Antibody variants against DNA polymerase V subunit UmuD

The target is UmuD from Gammaproteobacteria: MPVRFYDTGVPCGFPSPAQDYLEQRLSLDDICIRHPESTYLVRAEGQSMQDAGILDGDLLVVECFYRAQHGDIVIATVDGEFTCKRLQLLPRPMLLPANPAFAPIPLGDDIETVIFGVVRHAIHTL

The starting antibody Fv, numbered sequentially along each chain: VH: EVQLVESGGGLVQPGGSLRLSCAASGFTFSDYYMNWVRQAPGKGLEWVGQIENKAMSYTTHYAESVKGRFTISRDDSKNSLYLQMNSLKTEDTAVYYCARLFGADPSEKEYWGQGTTVTVSS VL: DIVMTQTPLSLSVTPGQPASISCKSSQSPRLQNIFFPVNWVLQKPGQSPQRLIYENSKRDSGVPDRFSGSGSGTDFTLKISRVEAEDVGVYYCMQPFHDITFGQGTKLEIK

Folding the sequences together gives this model.
Amino acid sequence: MPVRFYDTGVPCGFPSPAQDYLEQRLSLDDICIRHPESTYLVRAEGQSMQDAGILDGDLLVVECFYRAQHGDIVIATVDGEFTCKRLQLLPRPMLLPANPAFAPIPLGDDIETVIFGVVRHAIHTL
Amino acid sequence: EVQLVESGGGLVQPGGSLRLSCAASGFTFSDYYMNWVRQAPGKGLEWVGQIENKAMSYTTHYAESVKGRFTISRDDSKNSLYLQMNSLKTEDTAVYYCARLFGADPSEKEYWGQGTTVTVSS
Amino acid sequence: DIVMTQTPLSLSVTPGQPASISCKSSQSPRLQNIFFPVNWVLQKPGQSPQRLIYENSKRDSGVPDRFSGSGSGTDFTLKISRVEAEDVGVYYCMQPFHDITFGQGTKLEIK
Repeated sequence: MPVRFYDTGVPCGFPSPAQDYLEQRLSLDDICIRHPESTYLVRAEGQSMQDAGILDGDLLVVECFYRAQHGDIVIATVDGEFTCKRLQLLPRPMLLPANPAFAPIPLGDDIETVIFGVVRHAIHTL
Repeated sequence: EVQLVESGGGLVQPGGSLRLSCAASGFTFSDYYMNWVRQAPGKGLEWVGQIENKAMSYTTHYAESVKGRFTISRDDSKNSLYLQMNSLKTEDTAVYYCARLFGADPSEKEYWGQGTTVTVSS
Repeated sequence: DIVMTQTPLSLSVTPGQPASISCKSSQSPRLQNIFFPVNWVLQKPGQSPQRLIYENSKRDSGVPDRFSGSGSGTDFTLKISRVEAEDVGVYYCMQPFHDITFGQGTKLEIK
């Protein structure tokens, strides 16, 4: 559902609308969903990604169309358990938390890992 | 300005031992993983092993062909990388390269030494 | 462990003509849907190896623009648009992760 969009930045303290802004419209679907057939919504749980801006209870938009790359935030299974982490390929393959209180998960021959998709957006309800 | 210089190569009999050294300069050595790569005469490049940096507690990794026989170590205070080779076989005959093959940023340059030659022959 | 397979293993090319080298990587059954990019390395006669390409297609500084890399997933290609005499050597694809692996090498000669 398209809604009005104001492309100029809004500082803290919102000014009154002015006549010289251009009317634009955007749908949230157009922003968040590139490939509907391969897009999934998942609920974030826990604190391990808080420094990446993913908070407990957030709704994550997960895209399975793209191959995950170094630095992507991914949804994966590690020995059958789902997790949300940052994929590191260099200097060694790992799944990294974005929270110092949590340990990285090394990826190797002794752990079965499947990348499910790439997190493209997090929707945080205030 | 990054330089890697290997030394300690030579002729050794099968079953013998040899220790290679690599002197590093021009970068903060303790921040980087370091690698040994070898090349047998007329053959391609073969990774030998890696030692991680101080932050990763100097964990070592080895190619299957050398596990149990070779030991990688480093001395960050001397900017030096070492390869202790024991129970040498004729198939270990190669030029041995010291290499900084990557950093956290994939665009960081790779650096290779000029290599040191190890010959295992009776 | 990831196996890197290059084709061809030898090329003989007339100066000024193009050259193309293919590389294929295996996948670990333990690491599904994780695809490792490759680097391309040249070893000129009597010299130490030097990297030409990283992350499949990105040229290192100082590498001539006649070198280009492409590929995705497990299939990769290095192309030289016009081969010059200085391009002689052995070209390796390699993946620079964990247990680093090199392809067998492709020897490029001038004909």

All structures and outcomes here are computed predictions, plausible but never checked by measurement.

Variant 1. Light R30D, in CDR-L1, is predicted to impair binding relative to the starting design. The change reverses a charge, but neither design settles into a reliable position on the target, so contacts cannot explain the result. The starting design remains the template on which changes are made.

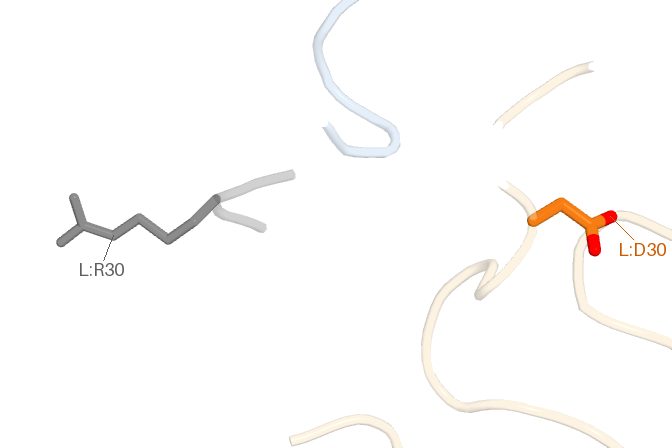
Light R30D, with the old binder overlaid on the new pose, the old side chain gray and the new orange; target residues, elsewhere blue, are too distant to appear. These views use one predicted model apiece and draw its polar contacts as dashes; the discussion ignores those that don't recur across predictions.

Variant 2. Light F97T, in CDR-L3, is expected to help greatly. The antibody now has a well-defined modelled position, with light T97 against target L89. A reasonable inference is that the phenyl ring is too bulky here, whereas threonine lets the loop approach. This variant becomes the template.

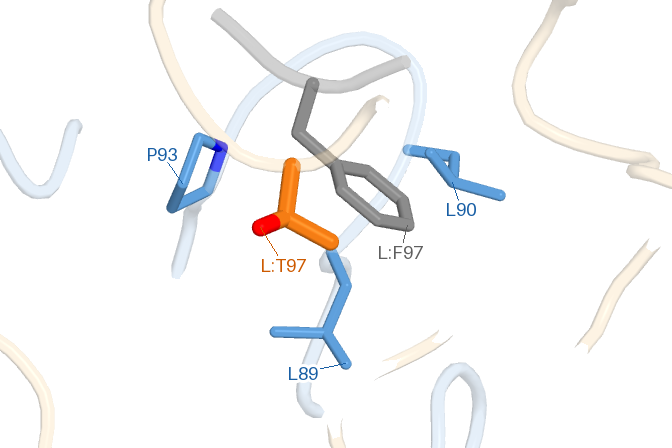
Light F97T with target L89, L90 and P93.

Variant 3. Light Q32K/F35D is predicted to improve binding. Light K32 keeps the glutamine's main-chain hydrogen bonds to target T113 and I115 and its contact with V114, and adds a salt bridge to E112. Light D35 retains the backbone bond to target A68 but trades contact with Q69 for a salt bridge to R67. Nearby, light R30 gains hydrogen bonds to the backbone of target L107 and G108. Each new charge meets an opposite one, which probably explains the gain, although their shares cannot be separated. Both changes are carried forward.

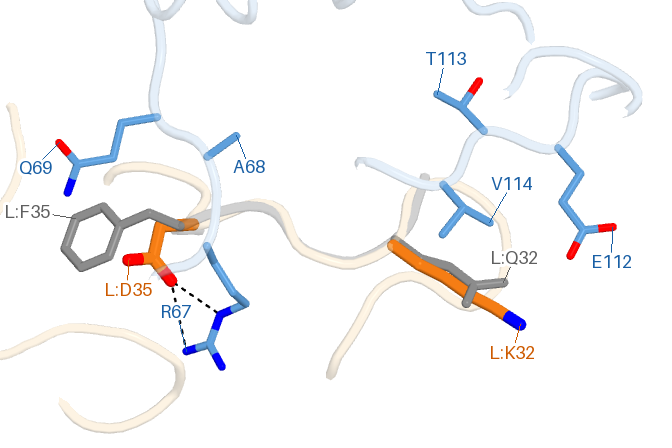
Light Q32K/F35D with target R67, A68, Q69 and E112 to V114.

Variant 4. Light R30H/D35R is expected to hurt. Light H30 still touches target D109 and bonds through its main chain to T113, but loses arginine's salt bridge to D109 and its bonds to the L107 and G108 backbone. Light R35 gives up the salt bridge to target R67 and lies against Q69. Losing these polar pairings is the likely cost, and the template stays as it is.

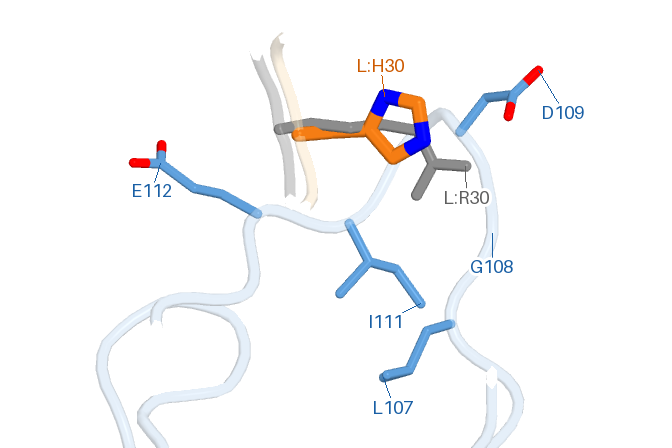
Light R30H with target L107, G108, D109, I111 and E112.

Variant 5. Heavy G103F, in CDR-H3, is predicted to impair binding severely. The glycine only grazes target L90 and P91, and the phenylalanine finds no lasting partner. Contacts elsewhere disappear, including heavy E52 against target R92 and heavy M56 against target M94. This suggests that the loop needs glycine's small size or flexibility to sit properly. The change is dropped.

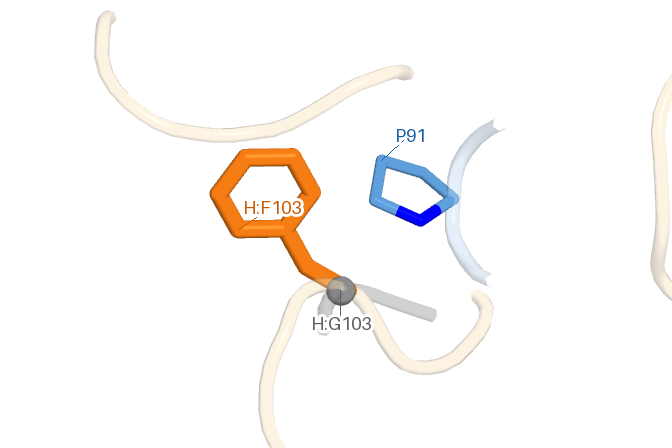
Heavy G103F with target P91.

Variant 6. Heavy A104E with light T97G/H98D is expected to help. Light D98 replaces histidine's backbone hydrogen bond to target R92 with a salt bridge and stays against P93, although it lies near the negative D109. Heavy E104 loses alanine's backbone bond to target H70 and just brushes L90 and P91. Light G97 makes only faint contact with target L89 and L90, where threonine had packed. Pairing with R92 is a plausible source of the gain, but this comparison cannot assign credit. All three changes enter the template.

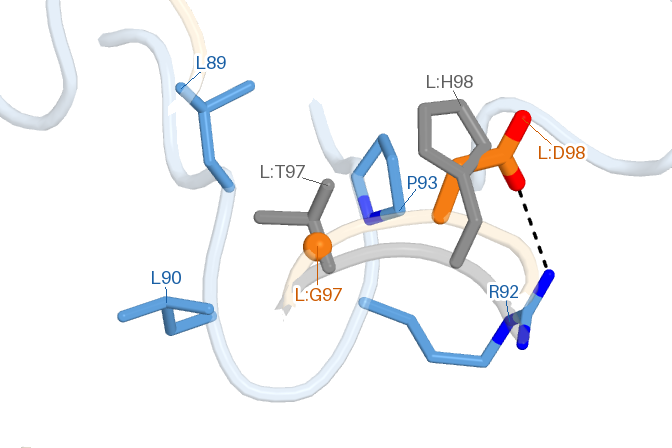
Light T97G/H98D with target L89, L90, R92 and P93.

Variant 7. Light R30K/K32E is expected to hurt badly. Light K30 forms a salt bridge to target D109 but lacks the hydrogen bonds that R30 makes to the backbone of L107, G108, I111 and T113. Light E32 loses the salt bridge to target E112 and the main-chain bonds to T113 and I115. Repulsion from E112 and the loss of arginine's branched hydrogen-bonding group may together loosen CDR-L1 from the target strand. Neither change is kept.

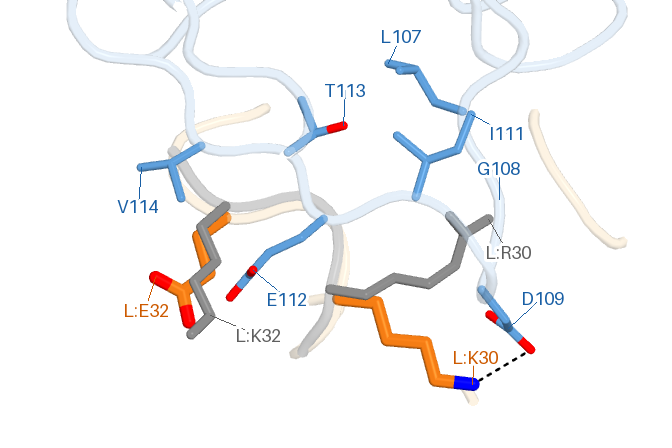
Light R30K/K32E with target L107 to D109 and I111 to V114.

Variant 8. Combining heavy G103S with light I34R is predicted to impair binding greatly. In the template, light I34 nestles among target L87, L89 and I115, while heavy G103 skims L90 and P91. The variant cannot be placed reliably. A charged arginine would suit that hydrophobic patch poorly, but replacing the glycine may also contribute, as variant 5 suggests. The template is unchanged.

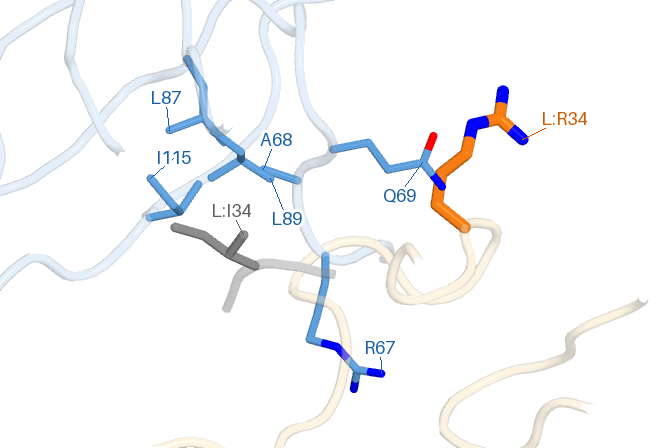
Light I34R, overlaid on the template's pose, with target R67 to Q69, L87, L89 and I115.

Variant 9. Light R30L/N33D/D99Y is expected to hurt a great deal. No dependable arrangement emerges, so only the old contacts offer clues. Leucine cannot reproduce the side-chain hydrogen bonds of light R30, and tyrosine cannot replace the salt bridge from light D99 to target R92. Aspartate lacks the amide with which light N33 probably donates its hydrogen bond to the backbone of target I115. Any of these losses could matter, and none of the changes is retained.

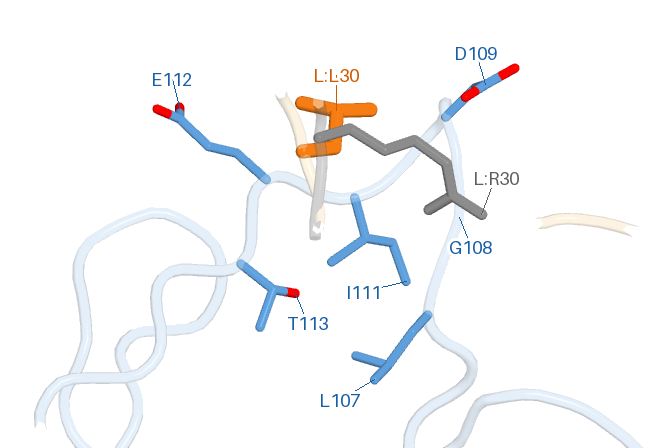
Light R30L with target L107 to D109 and I111 to T113.

Variant 10. Light N33P/D99S is predicted to impair binding sharply, and the antibody's position is again uncertain. In the template, light N33 bonds to the backbone of target A68 and I115. Proline has no backbone NH or side-chain amide and restricts the loop's shape, while serine removes a charge facing target R92. Either change might be responsible, and the template stands.

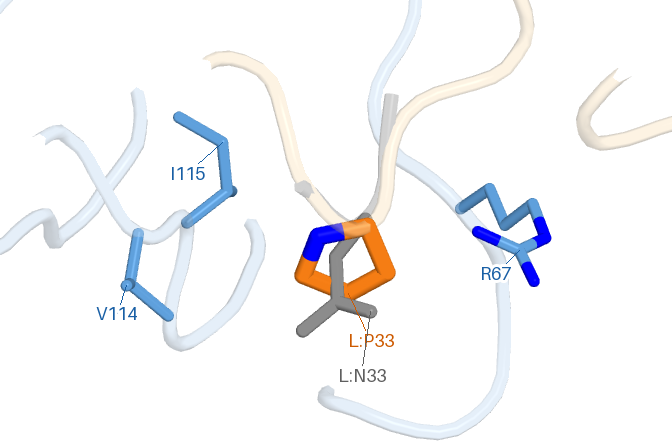
Light N33P with target R67, V114 and I115.

Variant 11. Together, heavy E104V and light D98F are expected to hurt substantially. Heavy V104 regains a backbone bond to target H70. Light F98 lies against target P93 and L107, but has a backbone hydrogen bond to R92 in place of the salt bridge. Light R30 also loses its bonds to target L107 and I111. The added nonpolar contact apparently fails to repay these polar losses, so both changes are set aside.

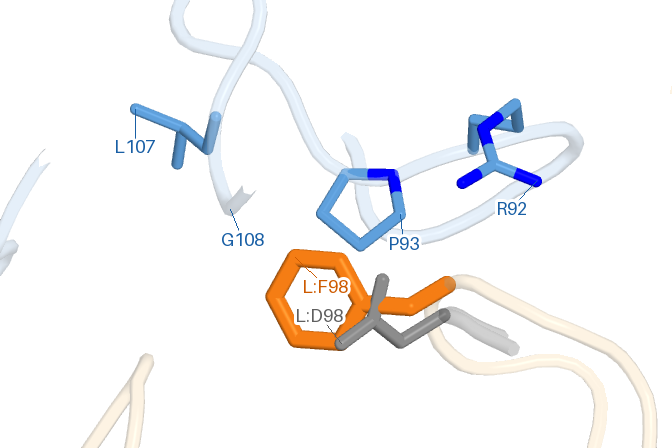
Light D98F with target R92, P93, L107 and G108.

Variant 12. Light D35N/D98F is predicted to impair binding by a wide margin. Light N35 hydrogen-bonds to target R67, but the salt bridge and the main-chain bond to A68 are gone. Light F98 again gives up the salt bridge to target R92, spreading over P93, L107 and G108, while light R30 loses its bonds to L107 and I111. The phenylalanine shared with variant 11 is suspect, though neither variant tests it alone. The template is retained.

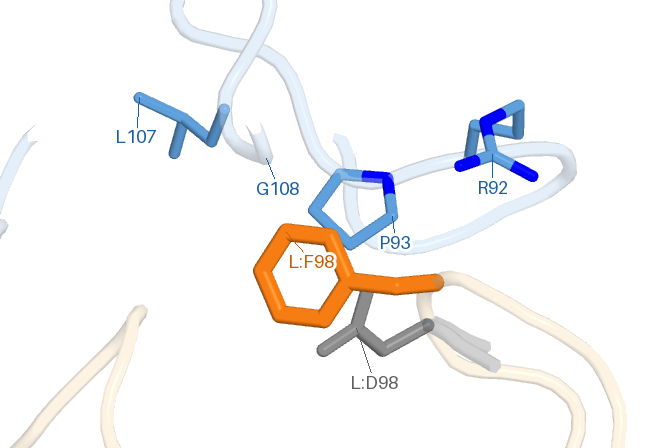
Light D98F beside target R92, P93, L107 and G108.

Variant 13. Heavy M56N with light D98L/D99S is expected to hurt. Heavy N56 loses the methionine's contacts with target M94 and P106. Light L98 still touches target P93, but neither it nor light S99 pairs with R92, and heavy Q50 no longer rests against that arginine. Both hydrophobic and electrostatic losses probably contribute. These changes are not carried forward.

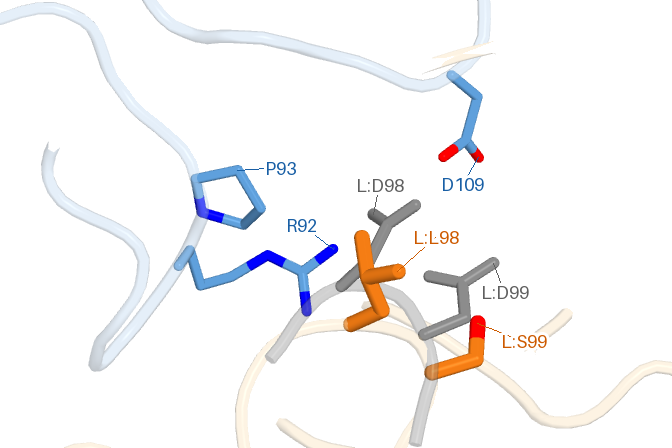
Light D98L/D99S with target R92, P93 and D109.

Variant 14. On its own, light D98S is predicted to impair binding. Serine keeps the contact with target P93 and makes a backbone hydrogen bond to R92, but cannot form the salt bridge. Light R30 also loses its bond to target I111. This single change supports the inference that a negative charge at light 98 is useful despite the nearby target D109. The template keeps its aspartate.

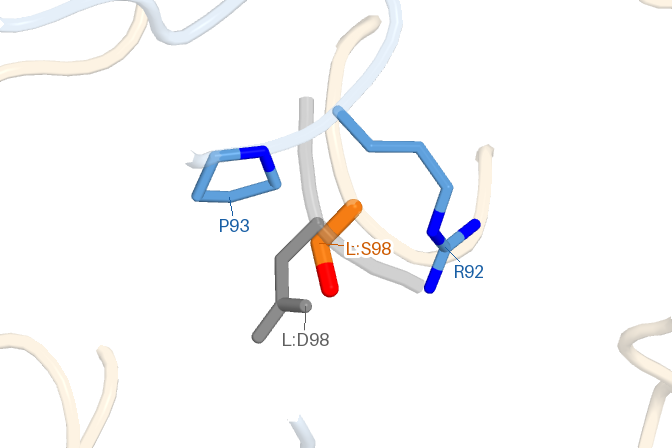
Light D98S with target R92 and P93.

The best design overall is variant 6, which is predicted to bind far better than the start. It carries heavy A104E and light Q32K/F35D/F97G/H98D.

Its sequence: VH: EVQLVESGGGLVQPGGSLRLSCAASGFTFSDYYMNWVRQAPGKGLEWVGQIENKAMSYTTHYAESVKGRFTISRDDSKNSLYLQMNSLKTEDTAVYYCARLFGEDPSEKEYWGQGTTVTVSS VL: DIVMTQTPLSLSVTPGQPASISCKSSQSPRLKNIDFPVNWVLQKPGQSPQRLIYENSKRDSGVPDRFSGSGSGTDFTLKISRVEAEDVGVYYCMQPGDDITFGQGTKLEIK

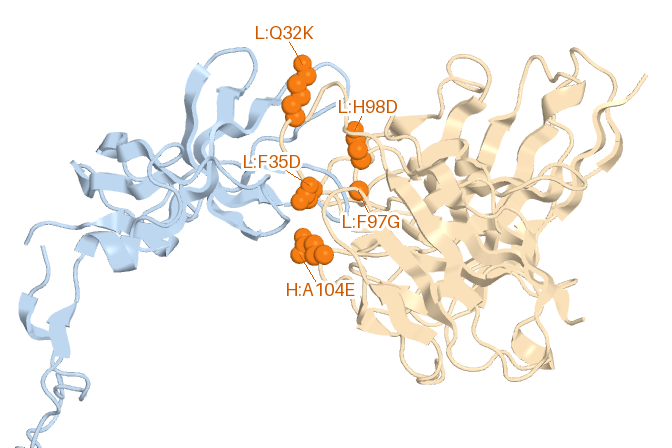
The final complex, with the target pale blue, the binder pale orange and side chains that differ from the start as orange spheres.

Against UmuD, the predictions favor a CDR-L1 whose main chain bonds to the target strand at T113 and I115 and to the loop at A68. Its preferred side chains are arginine at light 30, reaching the target backbone around L107 to I111, lysine at light 32 facing target E112, and aspartate at light 35 facing target R67. Between them, light N33 supplies hydrogen bonds and the hydrophobic light I34 meets target L87, L89 and I115. Most of these preferences rest on combined changes.

The predictions also favor surrounding target R92 with acidic side chains, namely light D98, light D99 and heavy E52, supported by heavy Y33, Q50 and H61. Nonpolar contacts flank this site, with heavy F102 at target L90 and P91, and heavy M56 at target M94 and P106. Close to target L89 to P91, small residues are preferred: threonine or glycine at light 97, and glycine at heavy 103. The modelled results argue against bulky rings at those two positions, reversed charges at light 32 or 35, disruption of light 33 and 34, and trading the salt bridges to target R92 for more hydrophobic contact.